Student: The target is acyl carrier protein from the Terrabacteria group: MAVYDKIKQLIIDELSVDESKISPNARLVEDLGADSIDAVELIMKVEDEFNVQISDEVLQSIKTVNDLVAYLENNK

The starting nanobody, numbered sequentially along its chain, is: QVQLVESGGGSVQAGGSLRLSCAASGSTISDYIMAWFRQAPGKGREGVAVIGRRARYADAVKGRFTISQDNAKNTLYLQMNSLKPEDTAMYYCAADSGGVLTRDYFLTGIYDYWGQGTQVTVSS

Predicted complex (target, then binder):
């Protein structure tokens, strides 16, 4: 829950979306209104917040909020 | 495939303004990440502004230049205010189809389609 709660707050801050639209299955582009630049910028903020490095290959596979959460739980 | 044609360049005194246009045909610009680049004599092509859902600017032009697009006219714009001699360059419109995410949209290699450019000359 701590990881998800931090991610949710970053999404609110970076994408200016209503909290009610955010759920584990929400897709960053299709459901939360990000374009590709927004998505990359969000992921870079996640890297900074969690002090992790997300490879360019993994970057391409991240589609939902839970994709970020699962990556972080599996990689510190 | 999209074709891009820039216009609106010219000569202006320092402190002046110009608005560049990039008319697109063959495809809808809302399907692309659109950008302006510039190339001064003897220098490499450098990013000026990029627009997707939000606009981004090179530090050298922040507060002076505004990128925008009119989807109904299928046209990208660059409003250039408070022009300086250092802004003298050939200005290019560019489009990226968005198939691969990248960390830097100011790199020329990202963009698949380019216009022929329009010259902006700012005299002191």
């Amino acid at each position: 829950m701590a990881v998800y709660d931090k991610i949710k707050q970053l999404i609110i801050d970076e994408l200016s979306v209503d909290e009610s639209k955010i759920s584990p299955n929400a897709r960053l582009v299709e459901d939360l209104g990000a374009d590709s630049i927004d998505a990359v910028e969000l992921i870079m903020k996640v890297e900074d917040e969690f002090n992790v490095q997300i490879s360019d290959e993994v970057l391409q596979s991240i589609k939902t909020v839970n994709d970020l959460v699962a990556y972080l739980e599996n990689n510190k | 495939q999209v074709q891009l044609v820039e216009s609106g360049g010219g000569s202006v005194q320092a402190g002046g303004s110009l608005r560049l246009s990039c008319a697109a045909s063959g495809s809808t610009i809302s399907d692309y990440i659109m950008a302006w680049f510039r190339q001064a004599p003897g220098k490499g092509r450098e990013g000026v502004a990029v627009i997707g859902r939000r606009a981004r600017y090179a530090d050298a032009v922040k507060g002076r230049f505004t990128i925008s697009q009119d989807n109904a006219k299928n046209t990208l714009y660059l409003q250039m205010n408070s022009l300086k001699p250092e802004d003298t360059a050939m200005y290019y419109c560019a489009a990226d189809s968005g198939g691969v995410l990248t960390r830097d949209y100011f790199l020329t290699g990202i963009y698949d389609y380019w216009g022929q450019g329009t010259q902006v000359t700012v005299s002191s």

Tutor: All structures and binding outcomes here are predictions from modeled complexes, not measurements.

Student: In the first trial, would R53N tighten or loosen the grip on the target?

Tutor: Tighten it, by prediction. In the binder's CDR2 loop, Arg53 forms a salt bridge with target Asp38 and a backbone hydrogen bond to Asp35. Asn53 keeps the backbone bond, trades the bridge for a hydrogen bond, packs against Asp35 and bonds to the target's Gly33 backbone. A compact polar group seems to suit this spot better than a long charged one. This becomes the parent, the best design so far.

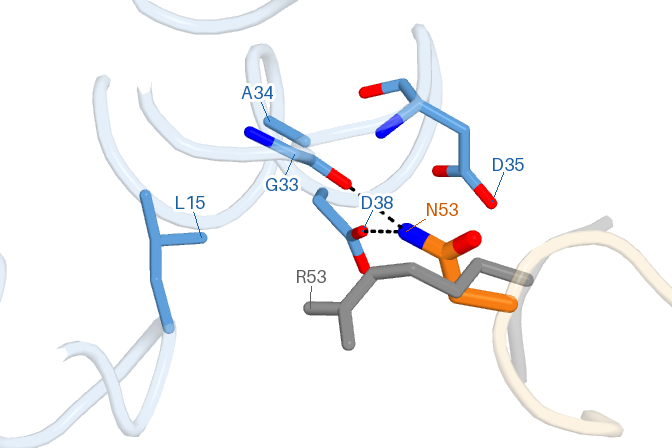
R53N near target Gly33, Asp35 and Asp38, with the old side chain gray, the new one orange and target residues blue. Throughout, dashed lines are the polar contacts of just the one model drawn; the discussion ignores those that don't recur across predictions.

Student: Following N53R+Y105F+T108S, how does the binder compare with the parent?

Tutor: It is predicted to bind far worse. Arg53 regains the bridge to target Asp38, but both it and binder Ile33 stop packing against Asp35. In CDR3, Phe105 still rests on target Ser36 and Ile37 but lacks the hydroxyl that bonded to Ser36. Position 108 has no stable contact either way. The blame cannot be divided among the changes.

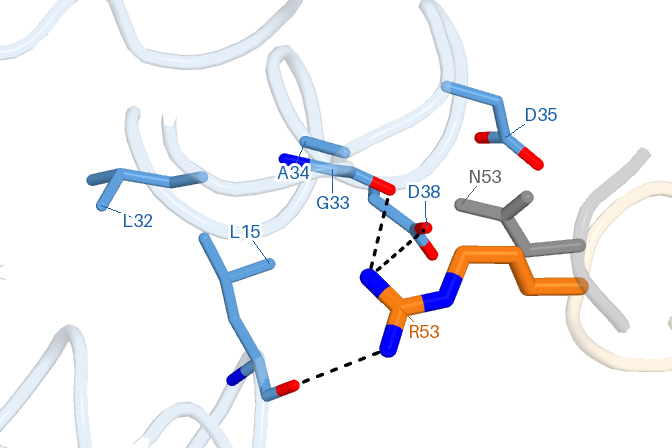
N53R beside target Gly33, Asp35 and Asp38.

Student: Where does Y105P land relative to the parent?

Tutor: Far below it in the predictions, with no reliable binding arrangement. Binder Tyr105 lies against target Ser36 and Ile37 and hydrogen-bonds to Ser36. Proline removes that ring and hydroxyl and constrains the backbone, which this parent may not tolerate.

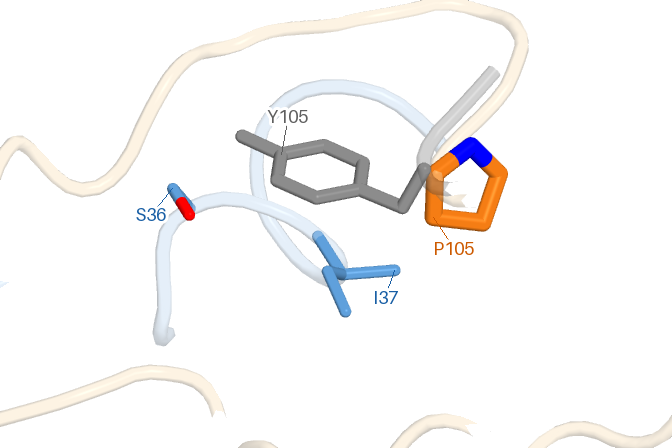
Y105P laid onto the parent's pose, near target Ser36 and Ile37.

Student: Is G52A+R56L+L101G likely to harm binding?

Tutor: Yes, the predicted harm is large, and the complex becomes uncertain. In the parent, Gly52 grazes target Asp35, Arg56 pairs with Asp38 and Glu41, and Leu101 nestles against Ser36, Val40 and Leu59. Removing a charge and a hydrophobic anchor together plausibly costs too much.

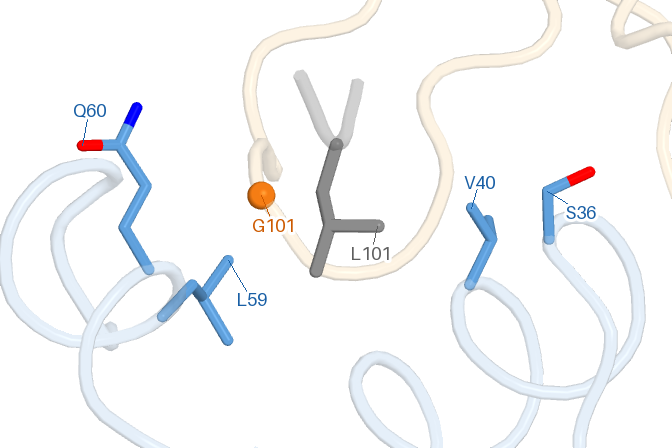
L101G near target Ser36, Val40, Leu59 and Gln60.

Student: How does L101Y affect the binder?

Tutor: It probably matches the parent. Tyr101 retains leucine's contacts, including a backbone hydrogen bond to target Gln60, adds packing against Ala39, Ile43 and Gln60, and bonds to the Ile62 backbone. Those additions bring no clear predicted gain, so the parent keeps leucine.

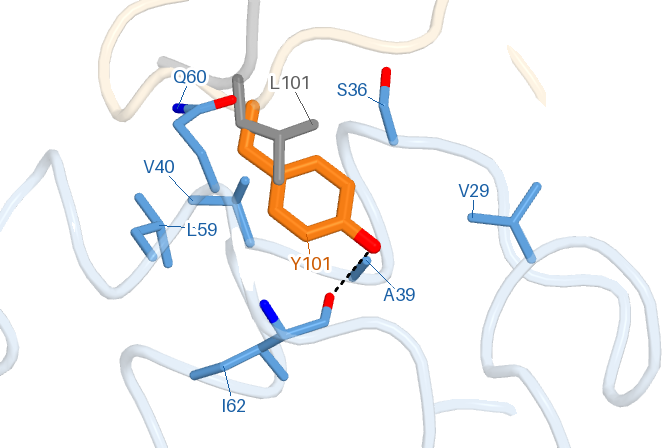
L101Y among target Ala39, Val40, Leu59 and Ile62.

Student: Does R56I give the target a stronger partner?

Tutor: No, a weaker one is predicted. Ile56 still touches target Ile37, but cannot form arginine's salt bridges to Asp38 and Glu41. Binder Asn53 and Arg54 pick up some packing, apparently too little to replace the charge pairing on this acidic helix.

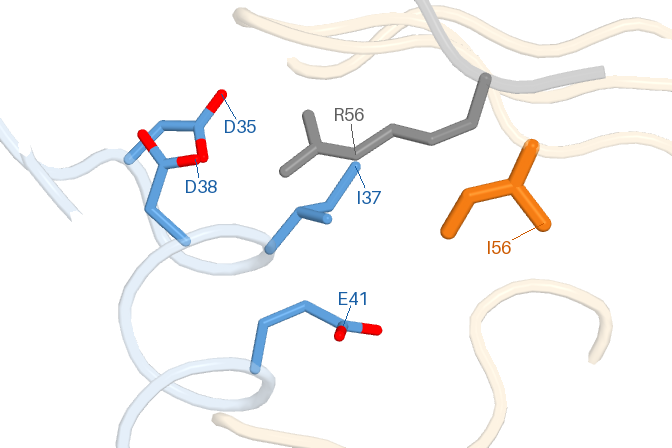
R56I beside target Ile37, Asp38 and Glu41.

Student: Would V100T+L101Y+T102S tighten or loosen the grip?

Tutor: Tighten it, the modeling says. Tyr101 again spreads across the target's largely hydrophobic pocket and bonds to the Ile62 backbone, while binder Arg103 gains packing against Leu59. Thr100 and Ser102, like their predecessors, only skim the target. Since tyrosine alone was neutral, its neighbors seem to matter, perhaps by helping the loop settle. All three changes enter the parent.

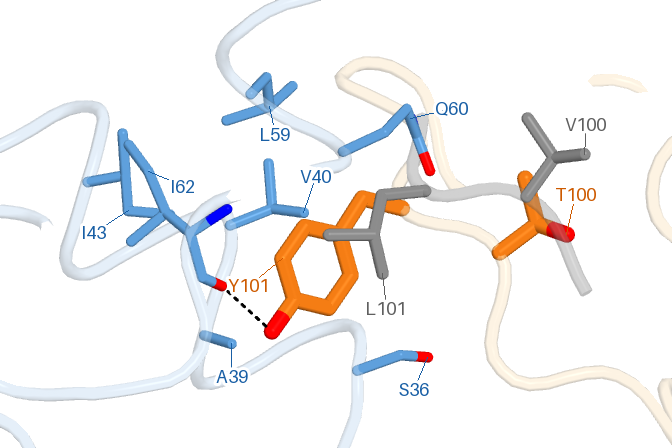
L101Y and V100T near target Ser36, Val40, Leu59 and Gln60.

Student: Following Y105P on this parent, how does binding compare?

Tutor: It is predicted to be comparable. Here Tyr105 only leans on target Ile37, without the Ser36 hydrogen bond, and proline supplies that contact too. This may explain why the same change was so costly earlier: a position's tolerance can depend on its neighbors. The parent keeps tyrosine.

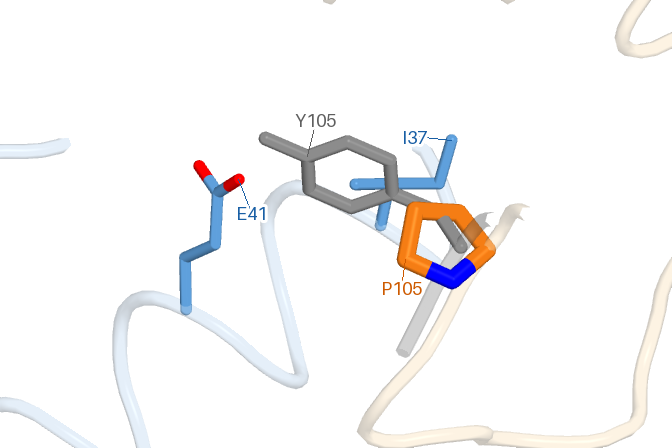
Y105P near target Ile37 and Glu41.

Student: Where does Y101A land?

Tutor: Below the parent in predicted binding. Ala101 preserves the backbone bond to target Gln60 but loses all the ring's packing and the bond to Ile62. A methyl group is presumably too small to fill the pocket.

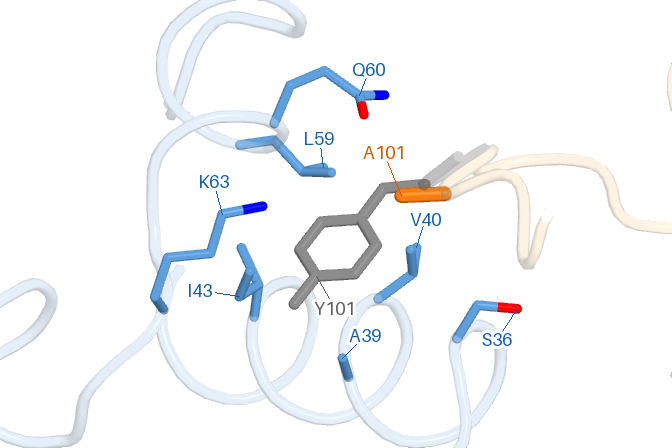
Y101A facing target Val40, Ile43, Leu59 and Gln60.

Student: Is Y101I+R103L likely to be harmful?

Tutor: Yes, severely so in the predictions, and no dependable complex emerges. Besides Tyr101's pocket contacts, the parent has Arg103 forming salt bridges with target Glu47 and Asp56, bonding to the Ile54 backbone and lying against Met44 and Leu59. The replacements cannot make those side-chain polar bonds, though neither change is tested alone.

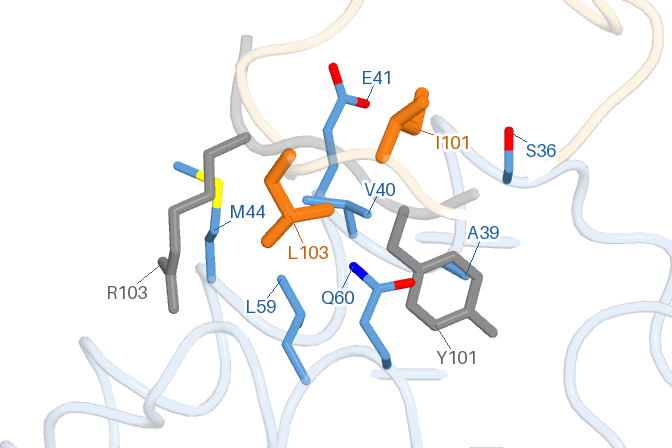
Y101I and R103L laid onto the parent's pose, near target Val40, Met44 and Leu59.

Student: How does R56M+G99I+Y101W affect the binder?

Tutor: It probably underperforms the parent by a wide margin. Met56 touches target Ile37 but forfeits both salt bridges, and binder Arg54 switches from target Glu41 to Glu14. Ile99 loses glycine's faint contact with Ser36. Trp101, despite its size, packs only against Ala39 and Leu59 and lacks the Ile62 bond, suggesting that shape matters more than bulk.

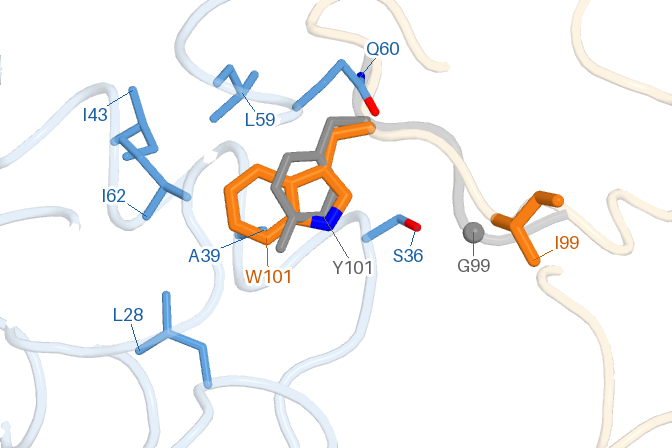
Y101W and G99I near target Ser36, Ala39, Leu59 and Gln60.

Student: Does N53Y give the target a stronger partner?

Tutor: No, the prediction is a weaker one. Tyr53 holds on to target Asp35 but loses the hydrogen bonds to Gly33 and Asp38, probably because its polar tip sits too far out. A new bridge from binder Arg56 to Asp35 does not appear to compensate.

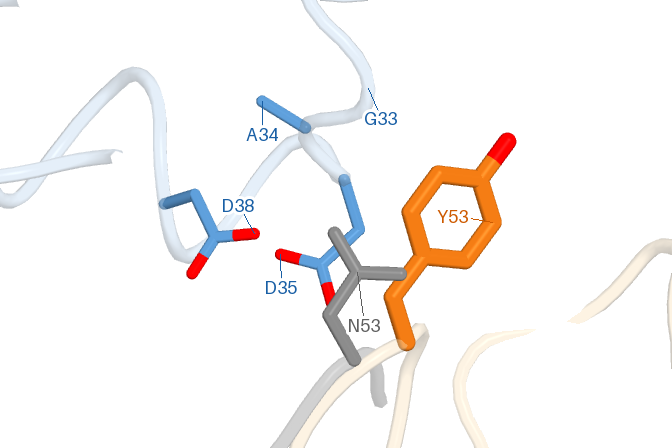
N53Y beside target Gly33, Asp35 and Asp38.

Student: Would G52F+N53P tighten or loosen the grip?

Tutor: Loosen it greatly, by prediction, leaving the binder's placement unresolved. Proline has neither asparagine's side-chain amide nor a backbone NH for bonding around target Gly33, Asp35 and Asp38. Phenylalanine may also crowd the spot where Gly52 brushes Asp35.

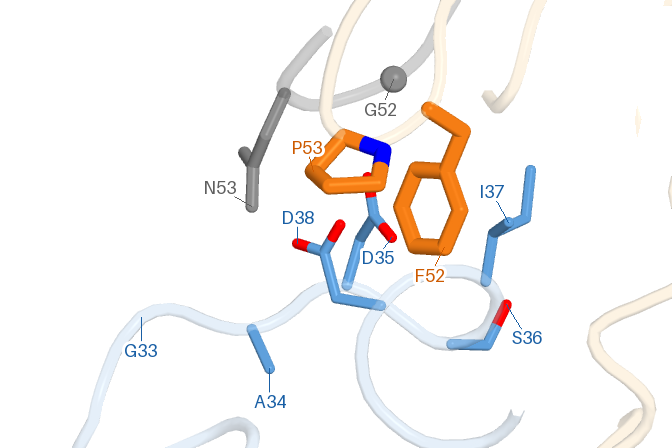
N53P and G52F laid onto the parent's pose, near target Gly33, Asp35 and Asp38.

Student: Following Y101L, how does the binder compare?

Tutor: It is expected to bind worse. Leu101 covers target Ser36, Val40 and Leu59, but gives up Ala39, Ile43 and the Ile62 bond, and binder Arg103 slips off Leu59. So tyrosine does outperform leucine in the predictions once Thr100 and Ser102 flank it.

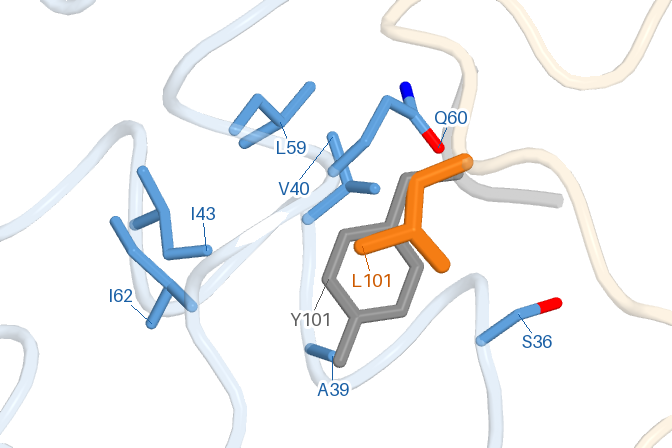
Y101L among target Ala39, Val40, Ile43 and Leu59.

Student: Where does S102Y land?

Tutor: On par in predicted binding. Either residue just grazes target Val40, so the ring seems to find little to hold. A few contacts shift elsewhere, and the parent keeps serine.

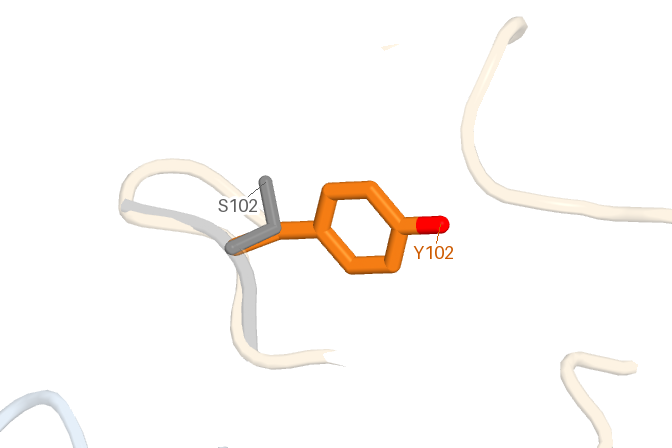
S102Y, with no target residue close enough to be drawn.

Student: Is G52I+N53H+R54L likely to be harmful?

Tutor: Yes, likely very harmful, and the modeling finds no convincing fit. These changes add bulk beside target Asp35, replace the amide that bonds to Gly33 and Asp38, and remove the charge with which binder Arg54 pairs with Glu41. Any of them could contribute.

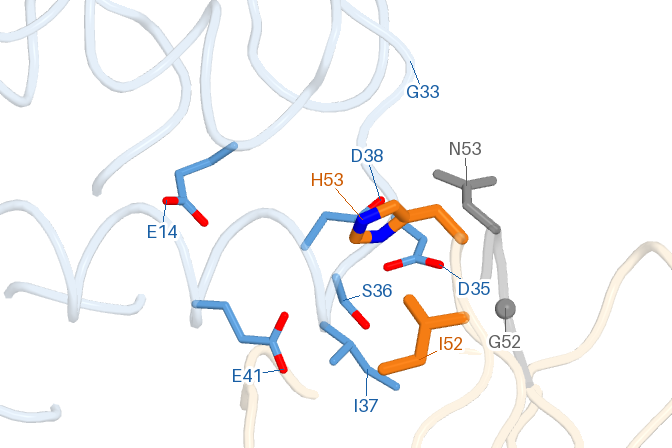
N53H and G52I laid onto the parent's pose, near target Gly33, Asp35 and Asp38.

Student: How does N53R+Y101L+Y105P affect the binder?

Tutor: It probably falls far short of the parent, with no trustworthy arrangement on the target. Proline alone was tolerated in this parent, but Arg53 and Leu101 have each been less favorable in single comparisons. Disturbing both the bonds around target Asp35 and the pocket by Leu59 may compound the cost.

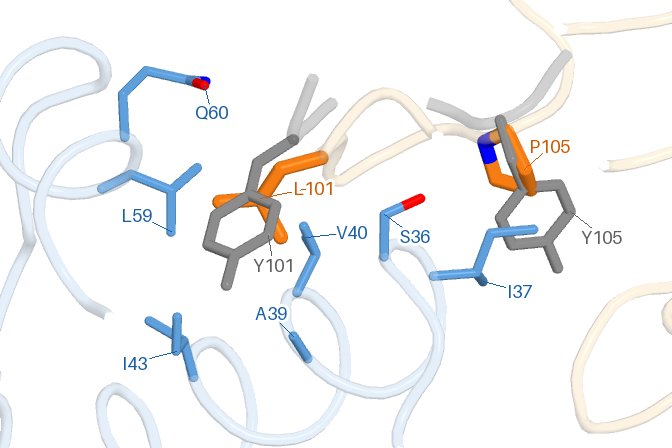
Y101L and Y105P laid onto the parent's pose, near target Ile37, Val40 and Leu59.

Student: Does G98L+I110L give the target a stronger partner?

Tutor: Yes, a stronger one is predicted. Neither CDR3 position touches the target consistently, before or after, so contacts do not explain the gain. The pair might steady the loop's shape, but that is conjecture. Both changes join the parent.

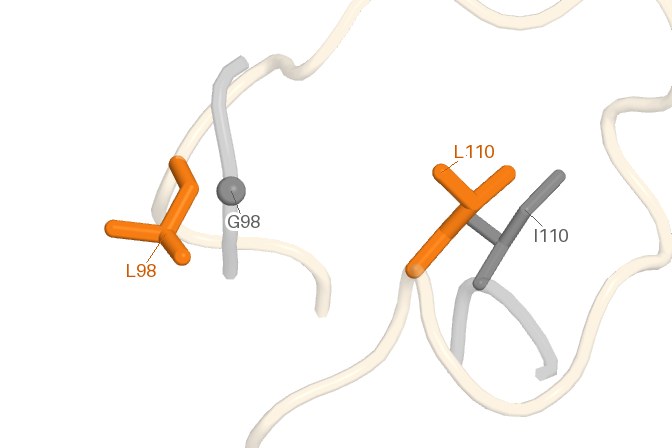
G98L and I110L, with no target residue close enough to be drawn.

Student: Would R54N+Y101R+Y105F tighten or loosen the grip?

Tutor: Loosen it, according to the predictions. Asn54 loses the bridge to target Glu41 and merely brushes Asp38. Arg101 keeps most of tyrosine's contacts and adds a bond to the Leu59 backbone, but misses Ile43 and brings charge into a largely nonpolar pocket. Phe105 still meets Ile37. The first two changes look the likelier causes, though none is isolated.

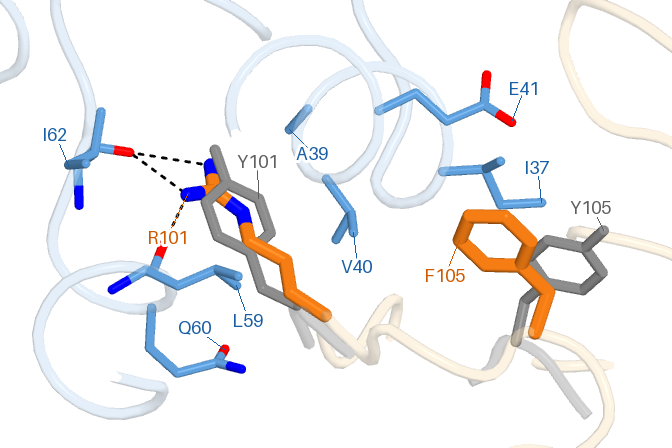
Y101R and Y105F near target Ile37, Val40, Leu59 and Ile62.

Student: Which design is best overall?

Tutor: The one carrying R53N+G98L+V100T+L101Y+T102S+I110L. It is predicted to bind far better than the starting nanobody, with a confidently modeled interface.

Its sequence is: QVQLVESGGGSVQAGGSLRLSCAASGSTISDYIMAWFRQAPGKGREGVAVIGNRARYADAVKGRFTISQDNAKNTLYLQMNSLKPEDTAMYYCAADSLGTYSRDYFLTGLYDYWGQGTQVTVSS

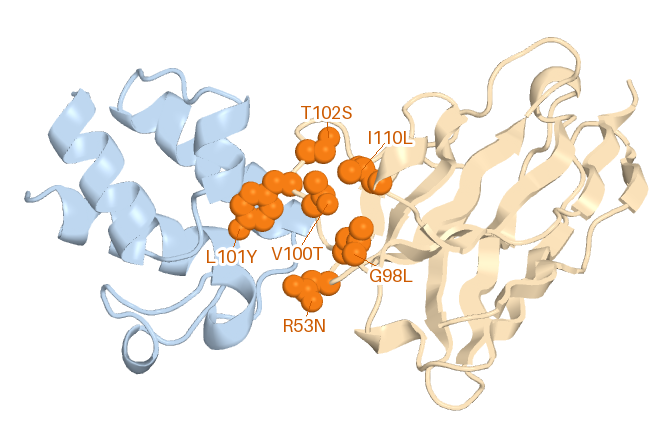
The whole final complex, with the target pale blue, the binder pale orange and side chains that differ from the start as orange spheres.

Student: What does this target want from a binder?

Tutor: The predictions favor a filled hydrophobic pocket combined with well-placed positive charges. Binder position 101 does best as tyrosine, flanked by Thr100 and Ser102, reaching target Ala39, Val40, Ile43 and Leu59 and bonding to the Ile62 backbone. Position 53 prefers asparagine, a short hydrogen-bonding partner for target Gly33, Asp35 and Asp38.

Binder Arg56 pairs with target Asp38 and Glu41, Arg54 with Glu41, and Arg103 with Glu47 and Asp56, though only Arg56 is tested alone. Target Ile37 takes nonpolar cover from binder Ile33, Val50 and Tyr105. The leucines at binder positions 98 and 110 are favored as a pair without lasting target contact.

The predictions argue against trading those arginines for uncharged residues, shrinking Tyr101 or putting a large side chain at 53. Enlarging Gly52 is suspect, although it only occurs alongside other changes, and proline at 105 is tolerated in one parent but very costly in another.